# Side-chain changes in a minibinder against an Xre/MbcA/ParS-like antitoxin domain

The target is an antitoxin Xre/MbcA/ParS-like toxin-binding domain-containing protein from Actinomycetota. Its site comprised an extended N-terminal segment and a helical surface mixing hydrophobic side chains with arginines.

Target sequence: MSTQSTIARGDLRAYEESVRLATPELVERLRDLLGAKLVAYLGSVQETRAVRQWADVDDARTPSTDVVNRLRMAYRIAALLRGKDSAAVVQAWFQGMNPRLDDVAPARLLREGDLEQVGPSILAAARAFAAAG

Starting 66-residue binder: DVVLSEEDLKPIDKLMYPVSQYLTGKKSPEKYKEVKKRIEAFRKKYKGLDDLFDVLDKLIEEKANQ

Modelled complex:
Amino acid sequence: MSTQSTIARGDLRAYEESVRLATPELVERLRDLLGAKLVAYLGSVQETRAVRQWADVDDARTPSTDVVNRLRMAYRIAALLRGKDSAAVVQAWFQGMNPRLDDVAPARLLREGDLEQVGPSILAAARAFAAAG
Amino acid sequence: DVVLSEEDLKPIDKLMYPVSQYLTGKKSPEKYKEVKKRIEAFRKKYKGLDDLFDVLDKLIEEKANQ
Repeated sequence: MSTQSTIARGDLRAYEESVRLATPELVERLRDLLGAKLVAYLGSVQETRAVRQWADVDDARTPSTDVVNRLRMAYRIAALLRGKDSAAVVQAWFQGMNPRLDDVAPARLLREGDLEQVGPSILAAARAFAAAG
Repeated sequence: DVVLSEEDLKPIDKLMYPVSQYLTGKKSPEKYKEVKKRIEAFRKKYKGLDDLFDVLDKLIEEKANQ
């Protein structure tokens, strides 16, 4: 017997937004959800000035293709969690070691992992967190 | 809300990666055909997700027409 899950409307909206948003607005919204320092970490840059430059619609610098794809996944996860928890709780969740992820923090997996493999695993962990909460 | 088994949910989550790779990367007719085929198959299998697939189809077509 298969385990059933429910995809909430907010889950689908996060998915749609993560692919629809142009990079500057994606980064702006992600910064509002996670803070500039965590976005810089996810994008493998040391300074939040780079995050500001990615979000600047009039003179945007585009991160690498790999970074854009990682930030898109981070946005889907963060927006899904924000529907049930404060920004502070979502930020703490990204940074804490997660037992469902072999005790690695979601932010570290998003920054450093094989995105094709880790993305679905992190989404499952996020849904479990949202359901418990 | 859409009710899906865990077996169904994982492929839907996995679809995001190739779509994202196509949308972000250089134009590729081969990747276009691959993602279009997957979306069409998913649309037949998962009837409650047409809004998502409509968004993906529009973005993929817009990219192809750049």

All structures and binding outcomes here were predicted computationally, and none was measured. Each round made changes to the template, meaning the best binder so far, and compared the variant with it.

## Round 1

L9F replaced a helix 1 leucine resting on target Ile7 and Arg127, and S20N a serine hydrogen-bonded to target Asn69 and Arg72. The variant ranked far worse. Phe9 kept its partners, but Asn20 bonded to target Tyr15 instead. Losing those polar links may have contributed, though the two changes were not separated.

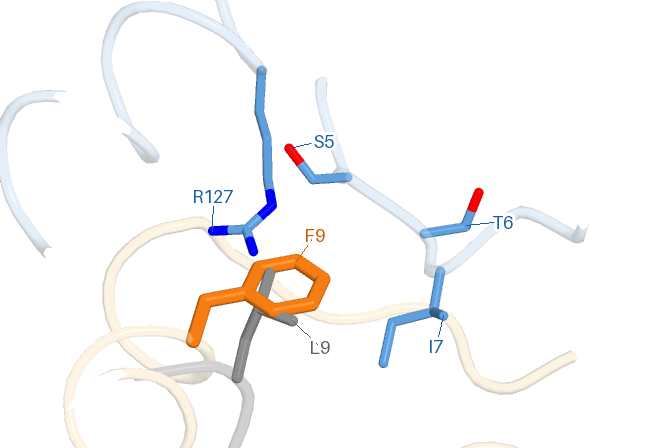
L9F near target Ile7 and Arg127, with the old side chain gray, the new one orange and target residues blue. Only one of the repeated predictions is pictured each time, with dashes for its possible hydrogen bonds; the text follows the consensus of the predictions, so the two can differ.

## Round 2

L9N and Y17A altered residues lying against target Ile7/Arg127 and Leu115/Glu116, respectively. L15I and L52M altered leucines that grazed and rested on target Tyr15, in that order. This design scored far below the template and had no reliable placement. Stripping hydrophobic surface from binder positions 9 and 17 was a plausible cause.

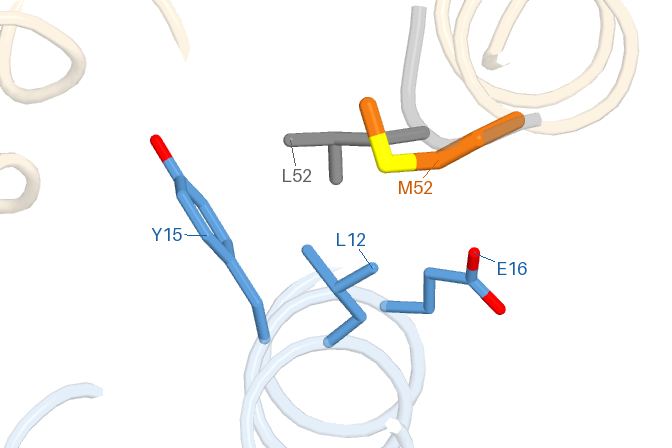
L52M overlaid on the template's pose, near target Leu12, Tyr15 and Glu16.

## Round 3

V2L and L4H changed loop residues whose backbones paired with target Ile7 and Ser5. In helix 1, L15M changed a marginal contact with target Tyr15, and Y17R the ring on target Leu115 and Glu116. The result ranked much worse. Its binding mode was unresolved, but arginine may have covered Leu115 less well than an aromatic ring.

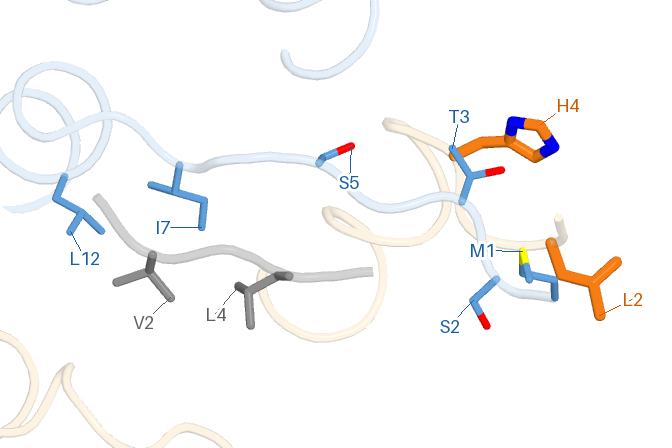
V2L and L4H overlaid on the template's pose, near target Ser5 and Ile7.

## Round 4

D1E lengthened the terminal residue touching target Thr6 and Arg9, while L52F enlarged a helix 3 residue on target Tyr15. The design scored level with the template, which was retained. Glu1 moved to target Ala8, and Phe52 spread across target Leu12, Tyr15 and Glu16. Gains were perhaps offset by losses, including binder Asp13's salt bridge to target Arg76.

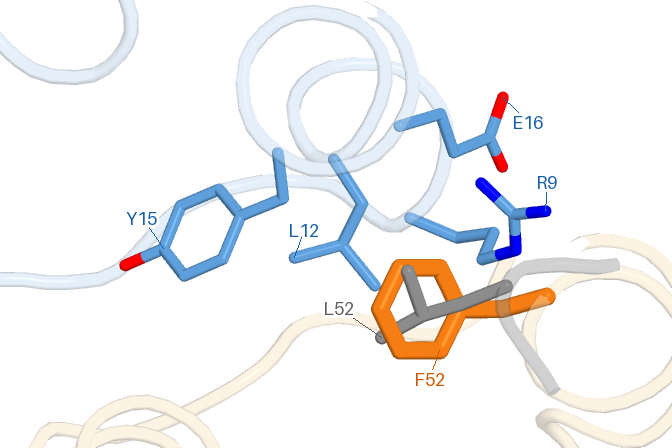
L52F beside target Leu12, Tyr15 and Glu16.

## Round 5

V2I, S20M, L52F and V55E altered residues contacting target Ile7, Asn69/Arg72, Tyr15 and Glu16, respectively. Together they scored far below the template. The binder shifted, Met20 lay against Asn69 and Arg72 without hydrogen bonds, and Glu55 sat near the equally negative Glu16. Repulsion and lost polar bonds were likelier causes than Phe52, which round 4 had tolerated.

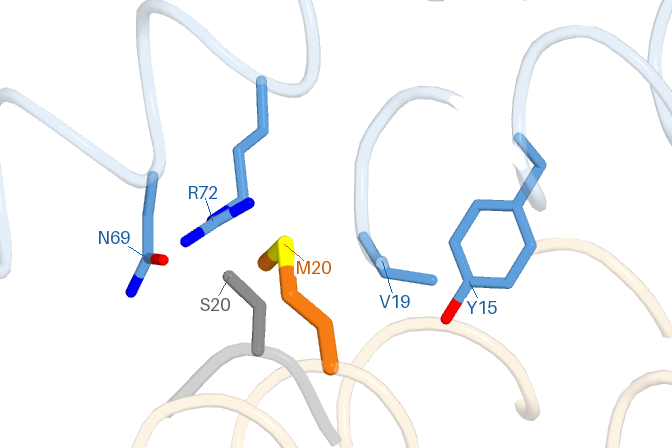
S20M beside target Asn69 and Arg72.

## Round 6

D1E, L4E and E6L changed residues holding the target's N-terminal segment at Thr6/Arg9, Ser5/Ile7 and Thr3. K14A shortened a lysine on target Pro120. The ranking was much worse. In a shifted pose, Leu6 reached target Arg127, but Glu4 only brushed target Gln4, and Glu1 and Ala14 lacked stable partners. The combined loss of contacts probably mattered.

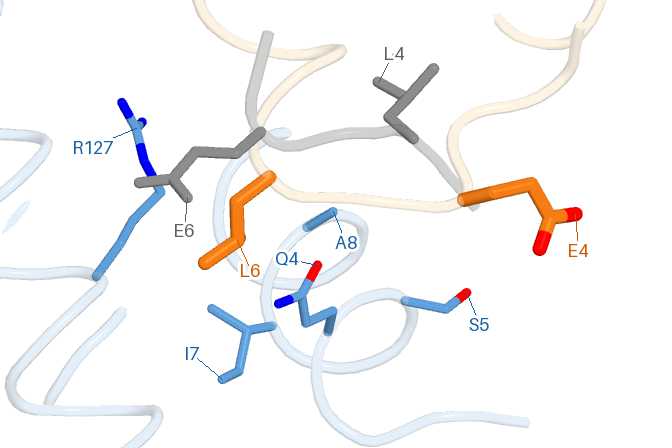
L4E and E6L near target Gln4 and Arg127, with the old binder overlaid on the new pose.

## Round 7

L15K replaced a leucine grazing target Tyr15, and L56R one lying on target Val19. The pair ranked far worse, leaving the binder's position uncertain. Both put charge at hydrophobic positions, which may have disturbed the interface or the binder's own core.

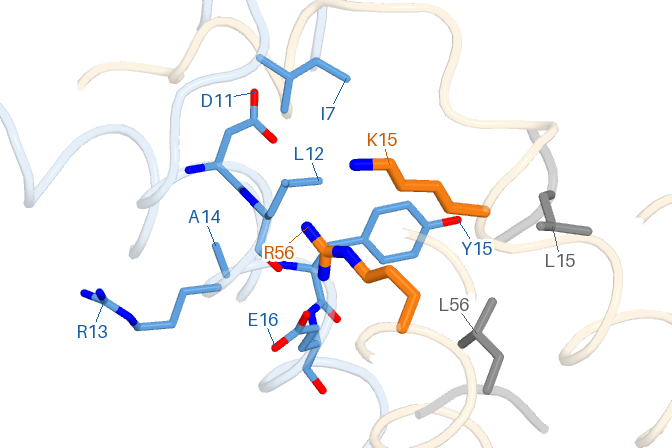
L56R and L15K overlaid on the template's pose, near target Leu12, Tyr15 and Glu16.

## Round 8

E7D changed a residue skimming target Ser2, and M16W a methionine nestled among target Tyr15, Arg72, Met73 and Arg76. S20D altered the serine bonded to target Asn69 and Arg72, and L56A the leucine on target Val19. The variant fell far below the template, without a dependable pose. Tryptophan may have crowded a site that suited flexible methionine, while alanine offered Val19 little cover.

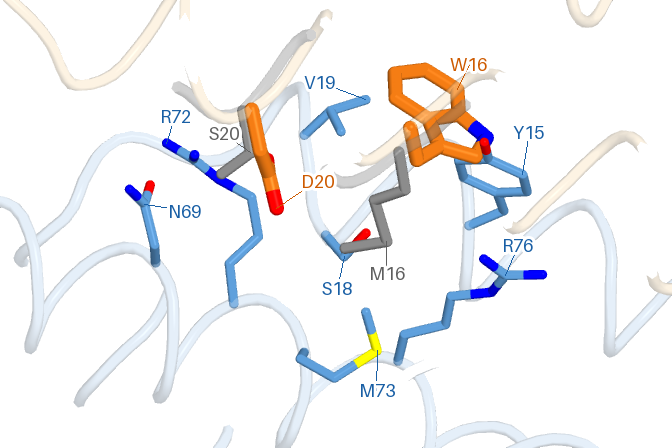
M16W and S20D overlaid on the template's pose, near target Tyr15, Arg72 and Met73.

## Round 9

K14V and S20T placed branched side chains at positions contacting target Pro120 and Asn69/Arg72. This variant ranked much worse. Val14 still met Pro120, but Thr20 turned to target Tyr15, and binder Leu4 and Leu9 left target Ile7 as the pose moved. Branching next to the backbone tends to disfavor helices, which may have contributed.

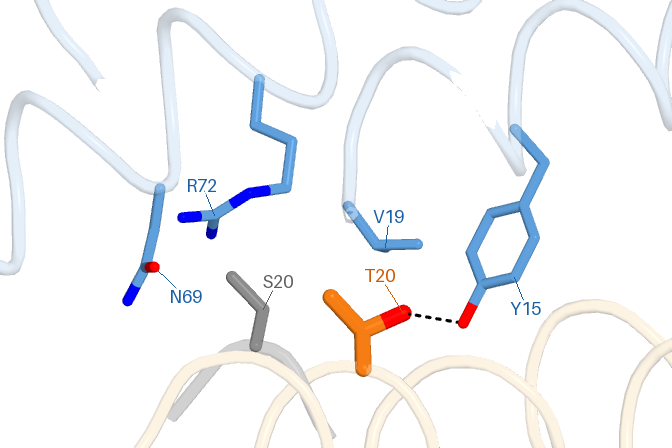
S20T among target Tyr15, Asn69 and Arg72.

## Round 10

V2S changed the valine backbone-paired with target Ile7, and L52N the leucine on target Tyr15. The design scored far below the template, and no trustworthy complex emerged. Small polar asparagine was probably a poor partner for the aromatic ring, although its effect was not isolated.

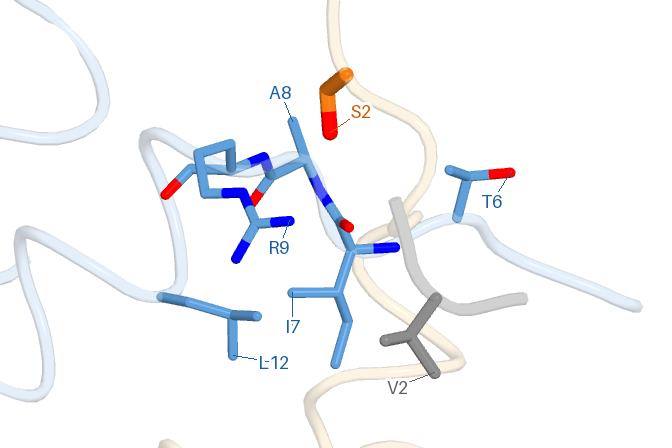
V2S overlaid on the template's pose, near target Thr6 and Ile7.

## Round 11

K14P replaced the lysine on target Pro120, and L52Y the leucine on target Tyr15. These changes ranked far worse. The binder moved, with Tyr52 hydrogen-bonding to target Ala8 and Asp11 and Pro14 scarcely reaching Pro120. Proline, lacking a backbone hydrogen-bond donor, may have distorted helix 1 enough to outweigh the new bonds.

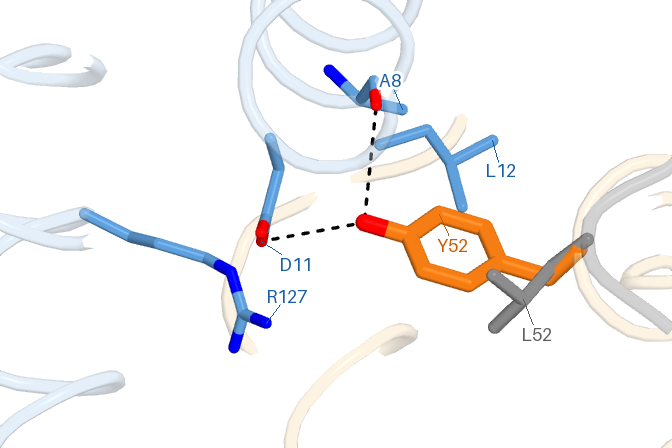
L52Y near target Ala8, Asp11 and Leu12, with the old binder overlaid on the new pose.

## Round 12

L49Q changed a loop leucine on target Leu12, and D51E lengthened a helix 3 aspartate that grazed target Glu16. The variant scored above the template and replaced it. In a shifted pose, Glu51 formed a salt bridge with target Arg9, while Gln49 only skimmed target Thr6. Binder Lys10 also gained target Pro120. Glutamate's longer reach toward a positive partner may have helped, but neither change was tested alone.

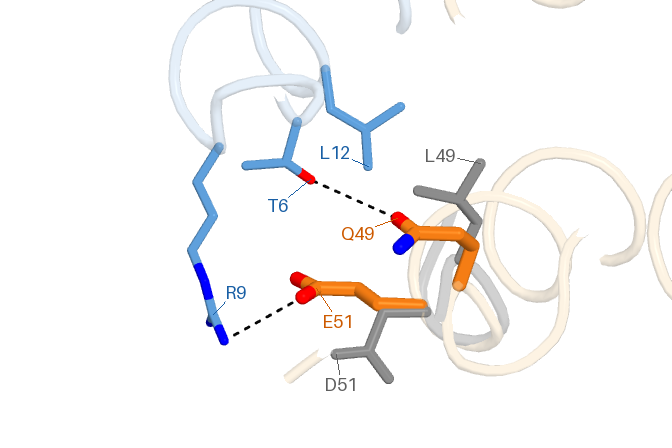
L49Q and D51E near target Thr6, Arg9 and Leu12, with the old binder overlaid on the new pose.

## Round 13

In the new template, V3I enlarged a valine on target Ser5, and K14L replaced a lysine loosely touching target Glu116, Gln117 and Pro120. The design ranked worse. Ile3 stayed on Ser5 and Leu14 settled on Pro120, so contacts did not readily explain the decline. Removing positive charge near Glu116 was one possibility.

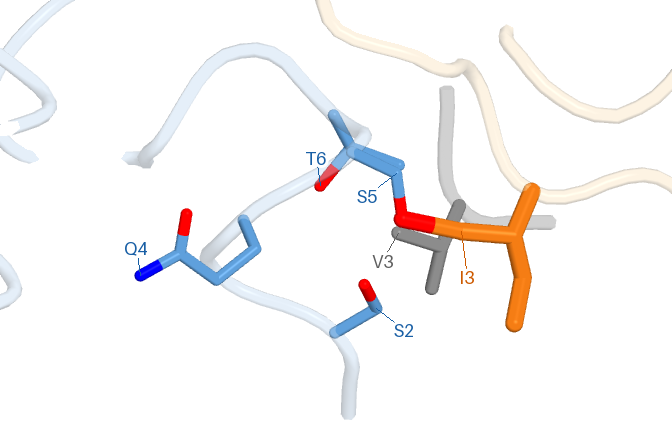
V3I beside target Gln4 and Ser5.

## Round 14

D1S and S5P changed residues with no stable target partner. S20E changed a serine now lying on target Tyr15, and L52I a leucine now on target Ile7. This combination ranked better and became the template. Glu20 kept Tyr15, added target Val19 and formed a salt bridge with target Arg72. Ile52 moved to target Leu12, while Ser1 and Pro5 remained free. Glutamate seemed suited to spanning hydrophobic surface and reaching the arginine, though the gain belonged to all four changes together.

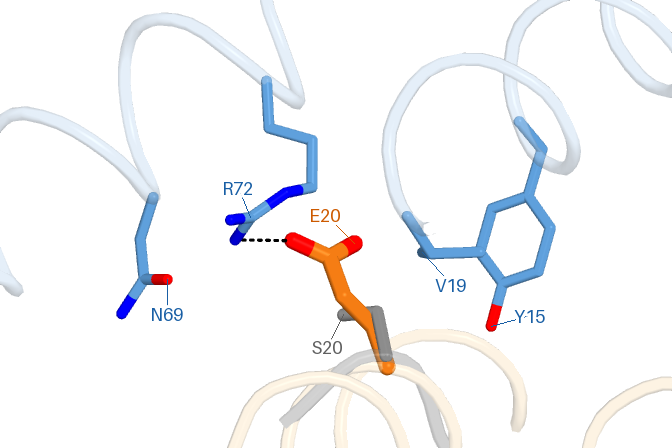
S20E among target Tyr15, Val19 and Arg72.

## Round 15

D8G changed a residue without a steady target contact. L9M, M16F and E20K altered those meeting target Arg127, Tyr15/Arg76 and Tyr15/Val19/Arg72, respectively. The outcome was far below the template, with no settled pose. Lysine would be expected to repel Arg72, and glycine may have loosened helix 1.

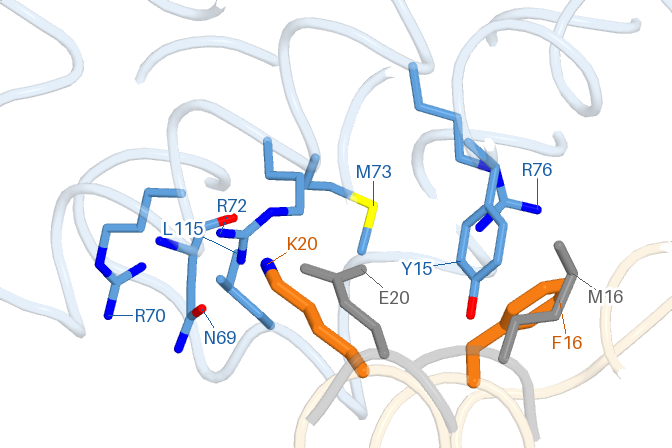
E20K and M16F overlaid on the template's pose, near target Tyr15, Arg72 and Arg76.

## Round 16

L4D and P5Q changed residues with no lasting target contact. Q21H replaced a glutamine bonded to target Asn69, and T24Y a threonine on target Val19 and Arg72. The variant ranked far worse and docked differently. His21 bonded to the backbone of target Glu116, and Tyr24 met target Met73, Arg76 and Leu123. The larger rings may not have fitted the earlier arrangement.

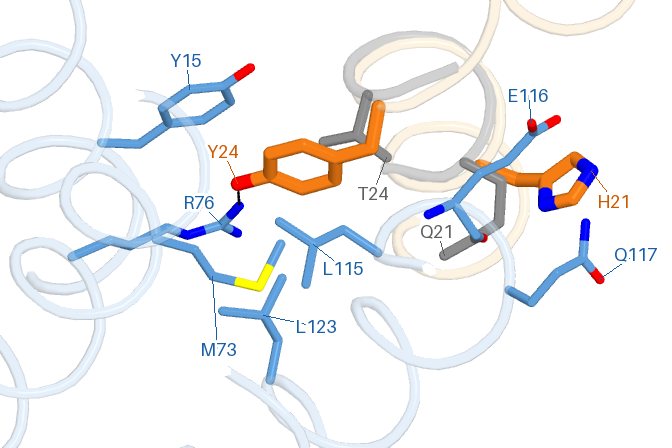
T24Y and Q21H near target Met73, Arg76 and Glu116, with the old binder overlaid on the new pose.

## Round 17

E6D and E20M altered glutamates paired with target Arg100 and Arg72. L9Q and L59V replaced leucines on target Arg127 and Tyr15/Glu16/Val19. The design scored far below the template and could not be placed reliably. Shortening one acid, removing another and reducing hydrophobic cover probably all worked against it.

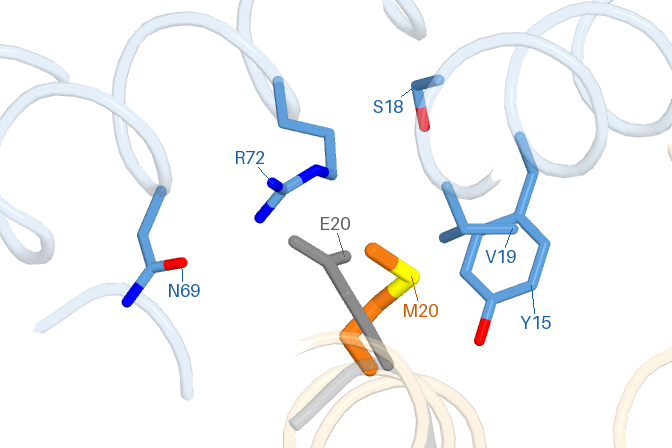
E20M overlaid on the template's pose, near target Tyr15, Val19 and Arg72.

## Round 18

E6K reversed the charge paired with target Arg100, and D13N neutralized the aspartate bridging target Arg76 and Arg127. K10N and I52P changed residues on target Pro120/Ala124 and Leu12. The variant ranked worse. With the pose shifted, Lys6 had no stable partner and Asn13 kept a hydrogen bond to Arg76 and contact with Pro120, while Asn10 and Pro52 made only glancing contacts. The lost salt bridges were a likely cause.

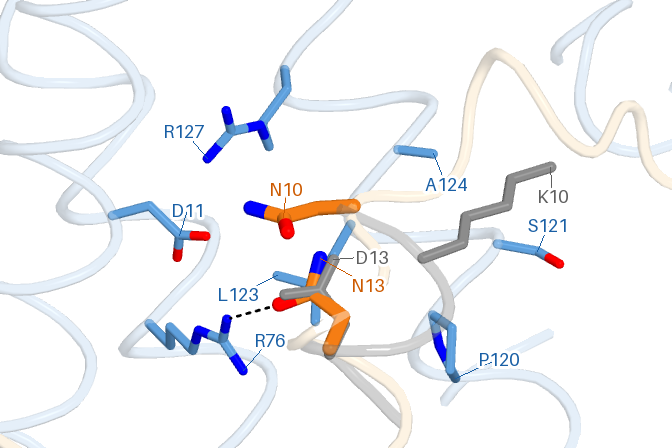
D13N and K10N near target Arg76, Pro120 and Arg127.

## Final design and target preferences

The best design came from round 14 and carried D1S, S5P, S20E, L49Q, D51E and L52I. It ranked better than the start, with a confidently predicted interface.

Final sequence: SVVLPEEDLKPIDKLMYPVEQYLTGKKSPEKYKEVKKRIEAFRKKYKGQDEIFDVLDKLIEEKANQ

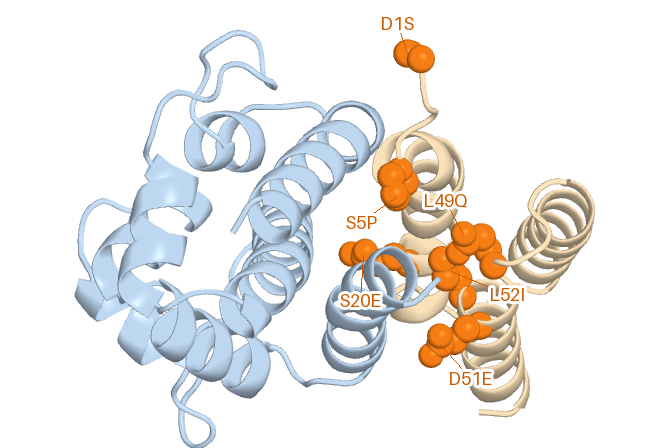
The final complex, with the target pale blue, the binder pale orange and side chains differing from the start as orange spheres.

The predictions favored acidic binder residues facing the target's arginines: Glu6 to Arg100, Asp13 to Arg76 and Arg127, Glu20 to Arg72, Glu51 to Arg9 and Glu62 to Arg20. Binder Lys14 and Gln21 supplied hydrogen bonds to target Gln117 and Asn69, and binder Lys58 paired with target Glu16.

They also favored hydrophobic cover. Binder Met16, Leu56 and Leu59 lay on target Tyr15, binder Ile52 and Val55 on target Leu12, binder Leu9 on target Arg127, and binder Tyr17 on target Leu115.

Changes to avoid, inferred from variants that each combined several, were loss of the acidic partners, replacement of binder Lys14, aromatic bulk at binder positions 16 and 24, polar or charged residues at positions 9, 55 and 56, and proline within the contacting helices.